# Side-chain replacements in a nanobody against UPF0235 protein DFH01_05225

The target is UPF0235 protein DFH01_05225 from Rhodospirillales.

Target sequence, possibly one domain of the protein: MSAFRPLPDGVELRVKAQPKSRRPGIGGPSPDGAALRVAVTEAPEDGRANRAICAAVAEAVGVAPSAVTLTQGASGRLKTLRIAGDPARLSETLNRLLA

Starting nanobody, numbered sequentially rather than by an antibody scheme: QWQLVESGGGLVQAGGSLRLSCTASGFTLSSYLSGWYRQTAGNEREWVALIFSKGSLFYADSVKGRFTISRDNAKNTVYLQMNSLKPEDTAVYYCTAIASIGPGTYEEYWGQGTPVTVSS

Co-folded model of the target and the binder:
């Protein structure tokens, strides 16, 4: 199982979200390897956790916050993000984060 | 009209080899992100090996060193050479070609799938 797929203009990434965390940050792969674990301090209400998750991912892969878009899973812990940028560079970075 | 035609799947013993082929018609394959996904029962399709339009190659960690993707632009064909096959490589293998047609918008072509079974 892979947590991301390369696209012509970026990557599509699955994230397992943990809102209201006391230990925010990138947590490595989920146990099945199908998602990148991301914890944020923000509560899930009013899209706050979702915005924080996109921002955390943008920082971790070195792109502008506007390059990361939530495409699925607004109300669930399993989310799909699209990350715009060089797909080879992004894929290399994600492989390191998922190692 | 566009078409992706796959071939080369089948039954093979563990440790064996297969070569998959996928020929595009109706569009120029080298203008697309192209390559191979695979799907096991009960799971989503996952990428295996991809070649970007600029020629960069990308492999899933599970197949690095065993599989080789290549593209023959004159034949409008992408290949997957699969060596040192393991039972966990058993899947339906799909050819794909993907291009951006706008921000966040993609044109995706998929083949019909070619089954690969690796027996122990």
């Amino acid at each position: 199982m892979s947590a991301f797929r390369p696209l012509p203009d970026g990557v599509e990434l699955r994230v397992k979200a943990q809102p209201k965390s006391r230990r925010p940050g990138i947590g490595g792969p989920s146990p099945d390897g199908a998602a990148l674990r991301v914890a944020v301090t923000e509560a899930p209400e009013d899209g706050r956790a979702n915005r924080a998750i996109c921002a955390a991912v943008a920082e971790a892969v070195g792109v502008a916050p506007s390059a990361v878009t939530l495409t699925q899973g607004a109300s669930g812990r399993l989310k799909t993000l699209r990350i715009a940028g060089d797909p080879a560079r992004l894929s290399e970075t994600l492989n390191r984060l998922l190692a | 009209q566009w078409q992706l035609v796959e071939s080369g799947g089948g039954l093979v013993q563990a440790g064996g080899s297969l070569r998959l082929s996928c020929t595009a018609s109706g569009f120029t394959l080298s203008s697309y992100l192209s390559g191979w996904y695979r799907q096991t029962a009960g799971n989503e399709r996952e990428w295996v090996a991809l070649i970007f339009s600029k020629g960069s190659l990308f492999y899933a960690d599970s197949v690095k060193g065993r599989f080789t993707i290549s593209r023959d632009n004159a034949k409008n064909t992408v290949y997957l050479q699969m060596n040192s096959l393991k039972p966990e490589d058993t899947a339906v293998y799909y050819c794909t070609a993907i291009a951006s047609i706008g921000p966040g918008t993609y044109e995706e072509y998929w083949g019909q799938g070619t089954p690969v079974t690796v027996s122990s």

All structures and effects on binding described here are computed, not measured.

## 1. L50W + G104Q

With L50W + G104Q, the nanobody is a far poorer predicted binder than the starting design, which remains the baseline. Trp50 in CDR2 rests on target Pro6, as leucine does, and Gln104 in CDR3 reaches target Arg82. However, framework residues Tyr37 and Trp47 lose their packing against target Arg5. The bulky indole may displace its neighbors, though the two replacements cannot be judged separately.

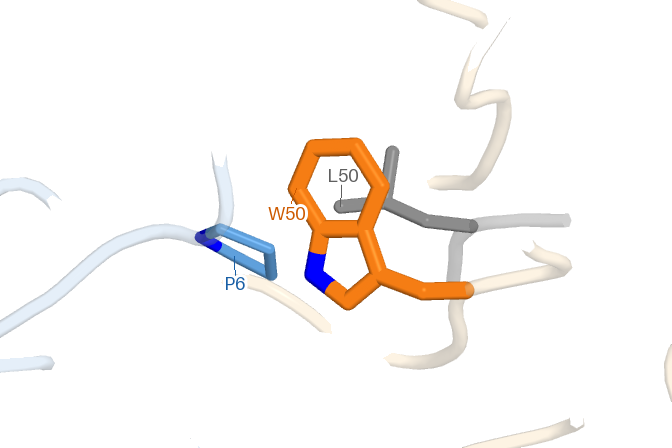
L50W beside target Pro6, with the old side chain gray, the new one orange and target residues blue. The close-ups each come from a single predicted structure, whose polar contacts are dashed; some don't hold up in repeat predictions, and the text doesn't count them.

## 2. L33H + S100N + Y106V

Predicted binding is sharply reduced by L33H + S100N + Y106V, and the variant cannot be placed reliably on the target. In the baseline, Leu33 in CDR1 and Tyr106 in CDR3 both cover target Leu7 and Pro8, while Ser100 is peripheral. A polar histidine and a short valine plausibly cover this nonpolar patch poorly, and valine cannot supply tyrosine's hydrogen bond to target Asp9.

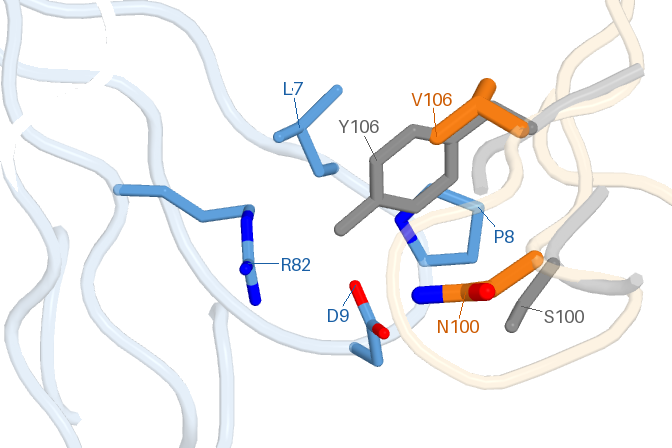
Y106V and S100N laid onto the baseline pose, with target Leu7, Pro8, Asp9 and Arg82.

## 3. L33Y + G104D

L33Y + G104D is predicted to destabilize the complex greatly. Tyr33 keeps leucine's contacts and adds a hydrogen bond to the backbone of target Pro6, while Asp104 forms a salt bridge with target Arg82. Meanwhile, binder Asn43 and Trp47 lose contact with target Met1 and Arg5, respectively. Given the attractive new bonds, the contacts do not readily explain so large a drop.

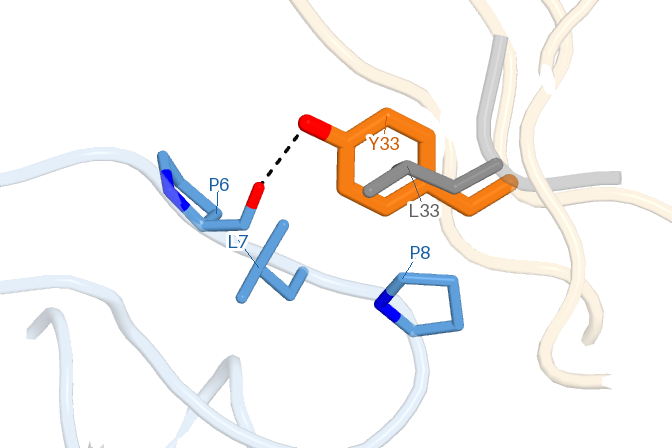
L33Y with target Pro6, Leu7 and Pro8.

## 4. F52T

F52T gives a better predicted binder and becomes the baseline. Phe52 in CDR2 lies against target Pro6 and Pro87, whereas threonine has no lasting partner. Elsewhere, binder Phe58 gains target Pro87, binder Ser100 settles against target Asp9, and binder Tyr37 trades packing for a hydrogen bond to target Arg5. Removing the ring may let the surrounding surface fit better, despite lost contacts with target Met1 and Ser2.

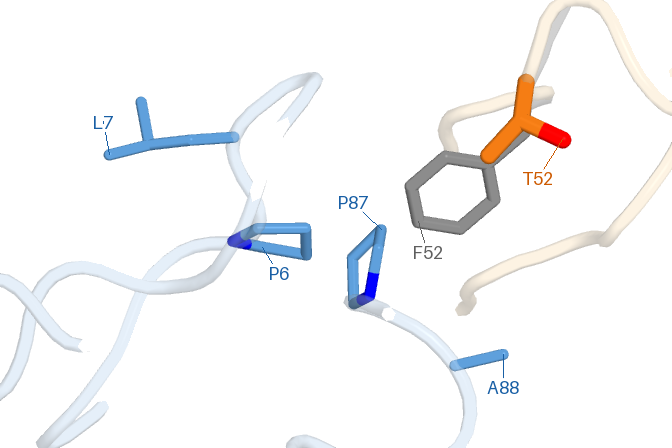
F52T with target Pro6, Leu7, Pro87 and Ala88.

## 5. S100H + Y106G

The CDR3 pair S100H + Y106G greatly reduces predicted binding. Both original side chains hydrogen-bond to target Asp9, and neither replacement does. Glycine also gives up the ring's contact with target Leu7 and Pro8. New interactions of binder Ile101 with target Leu7 and Arg82 apparently fail to compensate.

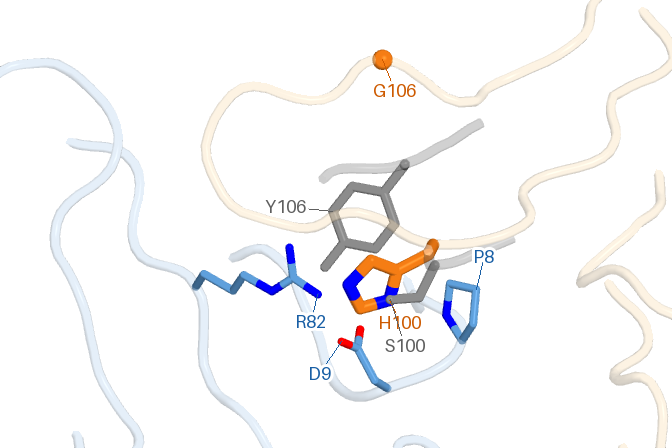
Y106G and S100H near target Pro8, Asp9 and Arg82, with the baseline laid onto the variant's pose.

## 6. L33A + S56V

A much poorer predicted binder results from L33A + S56V. Alanine only grazes target Pro8, where leucine covers both it and Leu7. Position 56 in CDR2 stays at the fringe of target Ala88 with either side chain, so lost nonpolar contact at position 33 is the likelier cause.

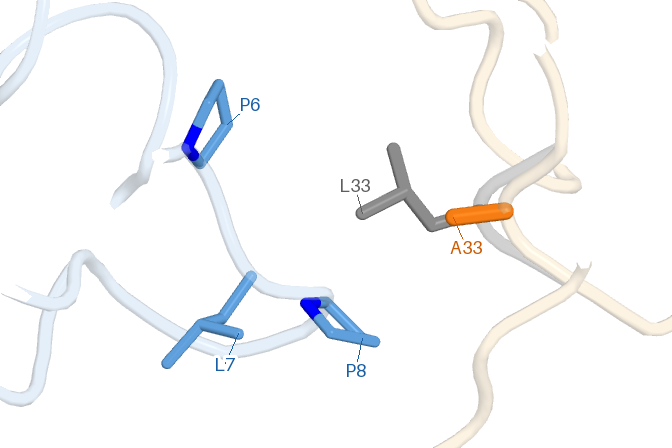
L33A with target Pro6, Leu7 and Pro8.

## 7. G102A + G104R + Y106N

Predicted binding is reduced with G102A + G104R + Y106N, all in CDR3. Asn106 hydrogen-bonds to target Arg82 but abandons tyrosine's hold on target Leu7, Pro8 and Asp9. Arg104 reaches target Thr69, and Ala102 makes no persistent contact. The new interactions may replace only part of what the ring provides.

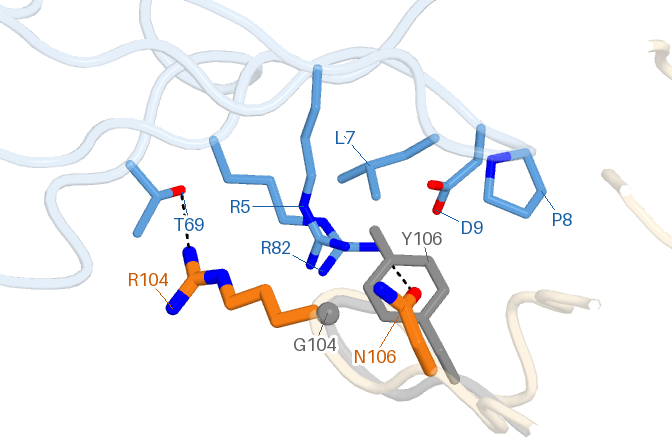
Y106N and G104R with target Arg5, Leu7, Pro8, Asp9, Thr69 and Arg82.

## 8. L50W + A99Y + P103D

L50W + A99Y + P103D is predicted to destabilize the complex severely. Tyr99 and Asp103 in CDR3 make little or no contact, like the residues they replace. Trp50 still meets target Pro6, but binder Phe58 loses that proline and binder Tyr37 loses its hydrogen bond to target Arg5. As in the first variant, tryptophan seems to crowd its neighbors.

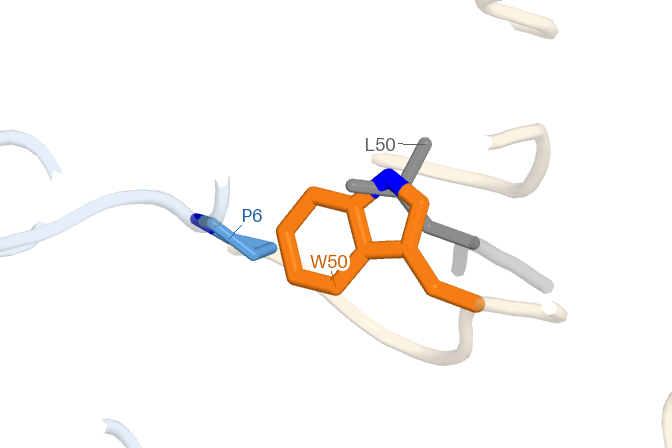
L50W with target Pro6.

## 9. F58Y + Y106F

F58Y + Y106F adds one hydroxyl and removes another, and predicted binding is greatly reduced. Phe106 keeps the ring contacts but cannot hydrogen-bond to target Asp9. Tyr58 gains a bond to the backbone of target Ala88 and loses contact with target Ser91. The missing bond to the carboxylate is a plausible cause, although either replacement could contribute.

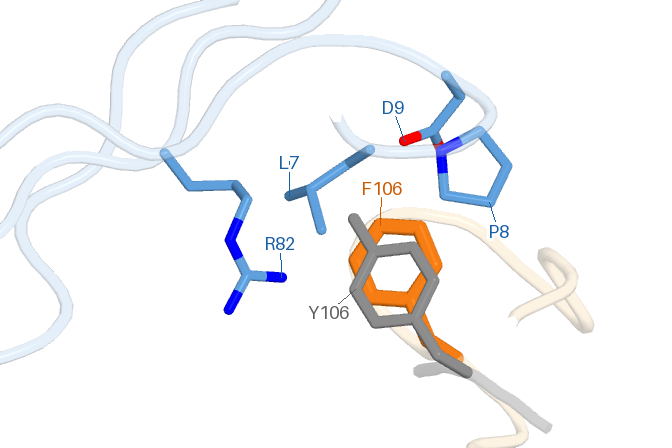
Y106F with target Leu7, Pro8, Asp9 and Arg82.

## 10. L33I

On its own, L33I makes a poorer predicted binder. Isoleucine keeps target Pro8 but exchanges target Leu7 for Pro6. Because the two side chains have the same size and similar hydrophobicity, shape probably matters here: branching next to the backbone may keep isoleucine from following this target loop.

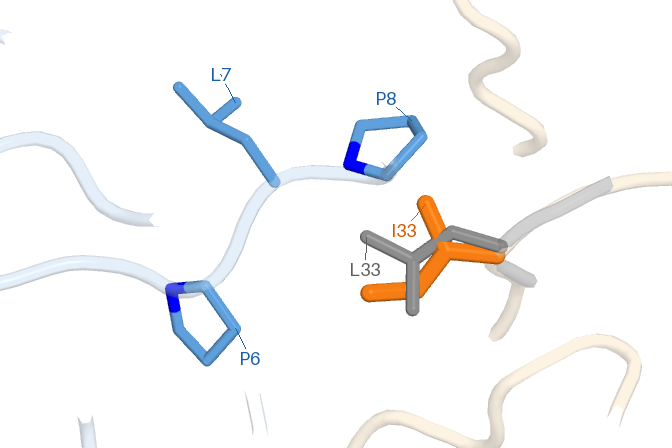
L33I with target Pro6, Leu7 and Pro8.

## 11. S56Y + F58V + P103D

Predicted binding is improved by S56Y + F58V + P103D, and all three join F52T in the baseline. Of phenylalanine's target partners, Pro6, Pro87, Ala88 and Ser91, Val58 keeps only Ala88. Tyr56 and Asp103 add no firm contact.

The gains appear elsewhere. Target Asn95 now meets binder Asp61 and hydrogen-bonds to the backbone of binder Tyr59, and binder Trp47 regains its bond to target Ser2, although binder Tyr37 loses its bond to target Arg5. A smaller residue at position 58 may let this edge approach the target helix, but no replacement is isolated here.

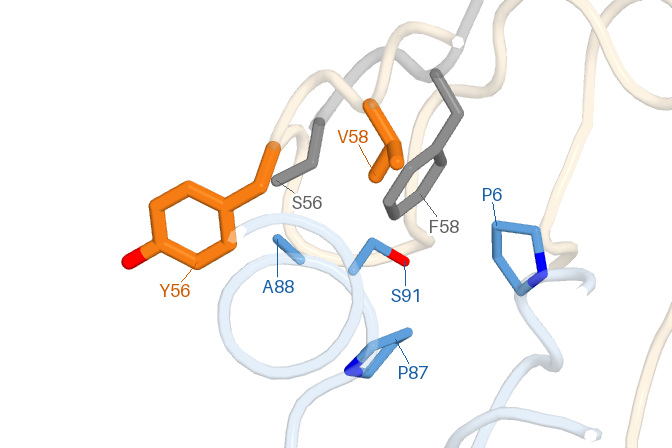
F58V and S56Y with target Pro6, Pro87, Ala88 and Ser91.

## 12. G104Q + Y106G + E108T

The variant carrying G104Q + Y106G + E108T is a far poorer predicted binder. None of the new residues holds on to the target. CDR3 loses both the salt bridge from Glu108 to target Arg5 and the contacts of Tyr106 with target Leu7, Pro8 and Asp9, which probably leaves the loop poorly anchored.

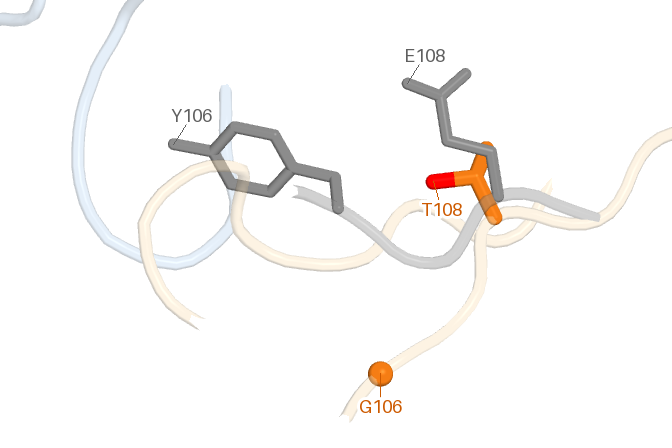
Y106G and E108T, with the baseline laid onto the variant's pose.

## 13. Y56S + V58I

Y56S + V58I is predicted to stabilize the complex, and both replacements enter the baseline. Position 56 returns to serine and still only brushes target Ala88. Ile58 retains valine's contact with that alanine and extends to target Pro6 and Pro87. Its extra carbon is the likelier source of the gain, perhaps filling this nonpolar space without the bulk of a ring.

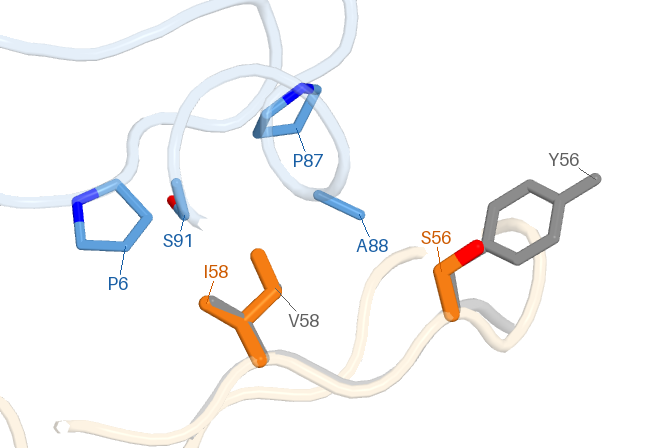
V58I and Y56S with target Pro6, Pro87, Ala88 and Ser91.

## 14. T28I + K54N + A99R

Predicted binding is essentially unchanged by T28I + K54N + A99R, so the baseline stays. Positions 28 in CDR1 and 54 in CDR2 have no stable target partner before or after, and position 99 only skims target Pro8. Such peripheral sites appear to tolerate even changes of charge.

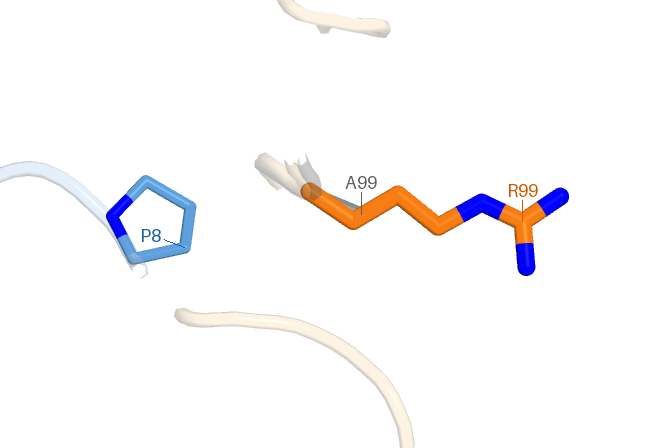
A99R with target Pro8.

## 15. L33M

L33M yields a comparable predicted binder and is not carried forward. Methionine keeps target Pro6, Leu7 and Pro8, all contacted by leucine in this baseline, and adds target Pro87. That gain may be offset as binder Trp47 loses target Arg5 and binder Tyr106 loses a hydrogen bond to target Arg82.

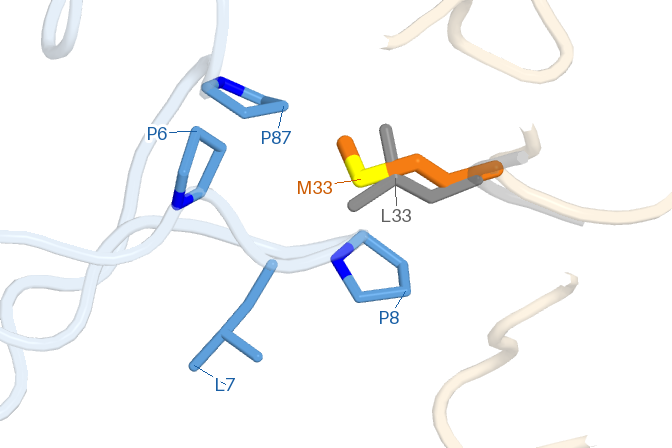
L33M with target Pro6, Leu7, Pro8 and Pro87.

## 16. L33R + S56W + Y106W

With L33R + S56W + Y106W, predicted binding is steeply reduced. No dependable arrangement of the complex emerges, so any explanation is tentative. Arg33 would bring a charge to the nonpolar target stretch that leucine covers, Trp106 lacks the hydroxyl suited to target Asp9 and Arg82, and Trp56 adds bulk at the rim.

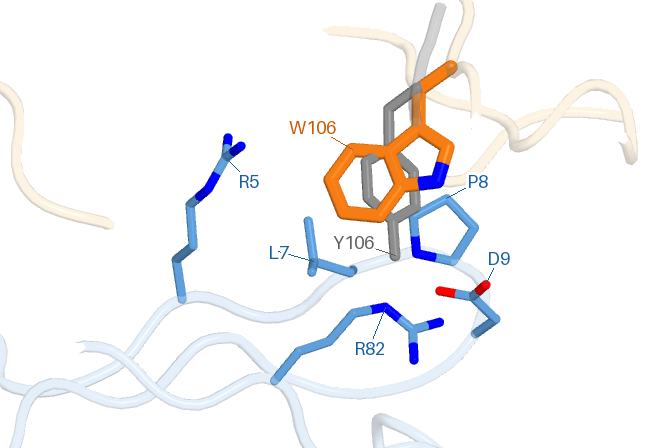
Y106W laid onto the baseline pose, with target Arg5, Leu7, Pro8, Asp9 and Arg82.

## 17. L50K + A99L

L50K + A99L is predicted to destabilize the complex strongly, and its binding geometry is uncertain. In the baseline, Leu50 sits against target Pro6, which offers no partner for a lysine's charge. Ala99 is marginal and its position accepts arginine in variant 14, so suspicion falls mainly on Lys50.

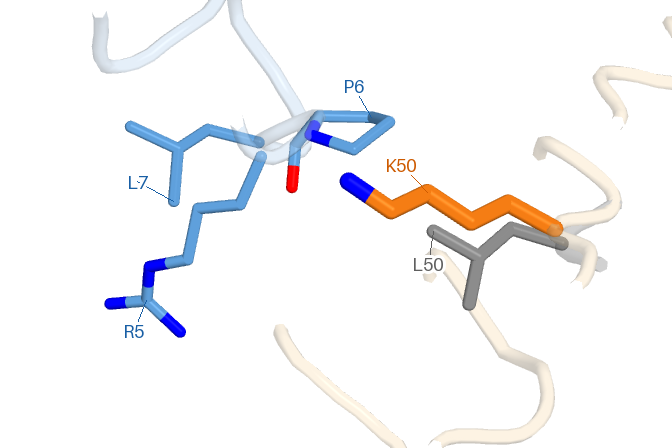
L50K laid onto the baseline pose, with target Arg5, Pro6 and Leu7.

## 18. L33M + I98N

L33M + I98N leaves predicted binding about the same, and neither replacement is kept. Met33 again adds target Pro87. Asn98 in CDR3 touches target Pro8 as isoleucine does, and binder Tyr37 gains a hydrogen bond to target Arg5. Since L33M alone is also neutral, position 98 seems not to require a hydrophobic side chain.

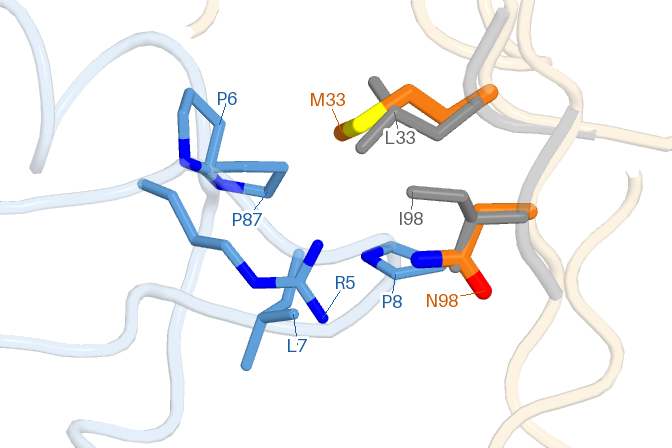
L33M and I98N with target Arg5, Pro6, Leu7, Pro8 and Pro87.

## The resulting design and what the target favors

The best design overall is variant 13. It differs from the start by F52T + F58I + P103D and is a far better predicted binder, with a confidently modelled interface.

Final sequence: QWQLVESGGGLVQAGGSLRLSCTASGFTLSSYLSGWYRQTAGNEREWVALITSKGSLIYADSVKGRFTISRDNAKNTVYLQMNSLKPEDTAVYYCTAIASIGDGTYEEYWGQGTPVTVSS

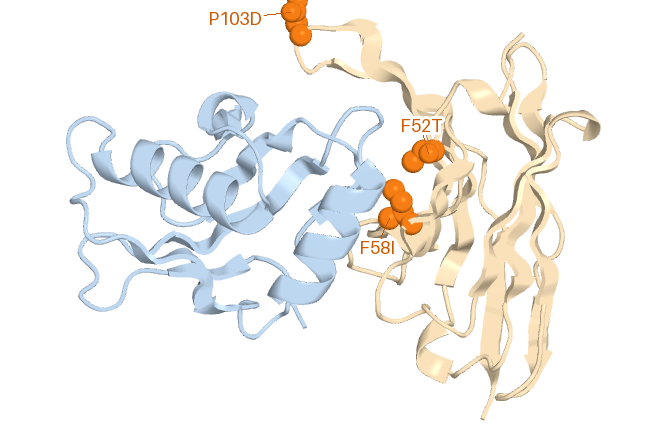
The whole final complex, with the target pale blue, the binder pale orange and side chains that differ from the start as orange spheres.

The predictions favor a binder that covers the target's Pro6 to Pro8 stretch with well-fitted nonpolar side chains. That means leucine or methionine at binder position 33, leucine at 50, and tyrosine at 106, which also hydrogen-bonds to target Asp9 and Arg82. In CDR2, they favor a small threonine at 52 and a medium-sized isoleucine at 58, facing target Pro6, Pro87 and Ala88.

Polar contacts surround this core. Binder Glu44 and Glu108 pair with target Arg14 and Arg5, binder Ser100 bonds to target Asp9, and the backbone of binder Tyr59 bonds to target Asn95. Framework Trp47 both covers and hydrogen-bonds to the target's N-terminal segment. None of these is varied alone, so their value is inferred from the modelled contacts.

The predictions disfavor phenylalanine at 52 and isoleucine at 33. Judging from combined replacements, they also argue against replacing Tyr106, placing bulk or charge at 50, using tiny, aromatic or charged residues at 33, and probably keeping a ring at 58.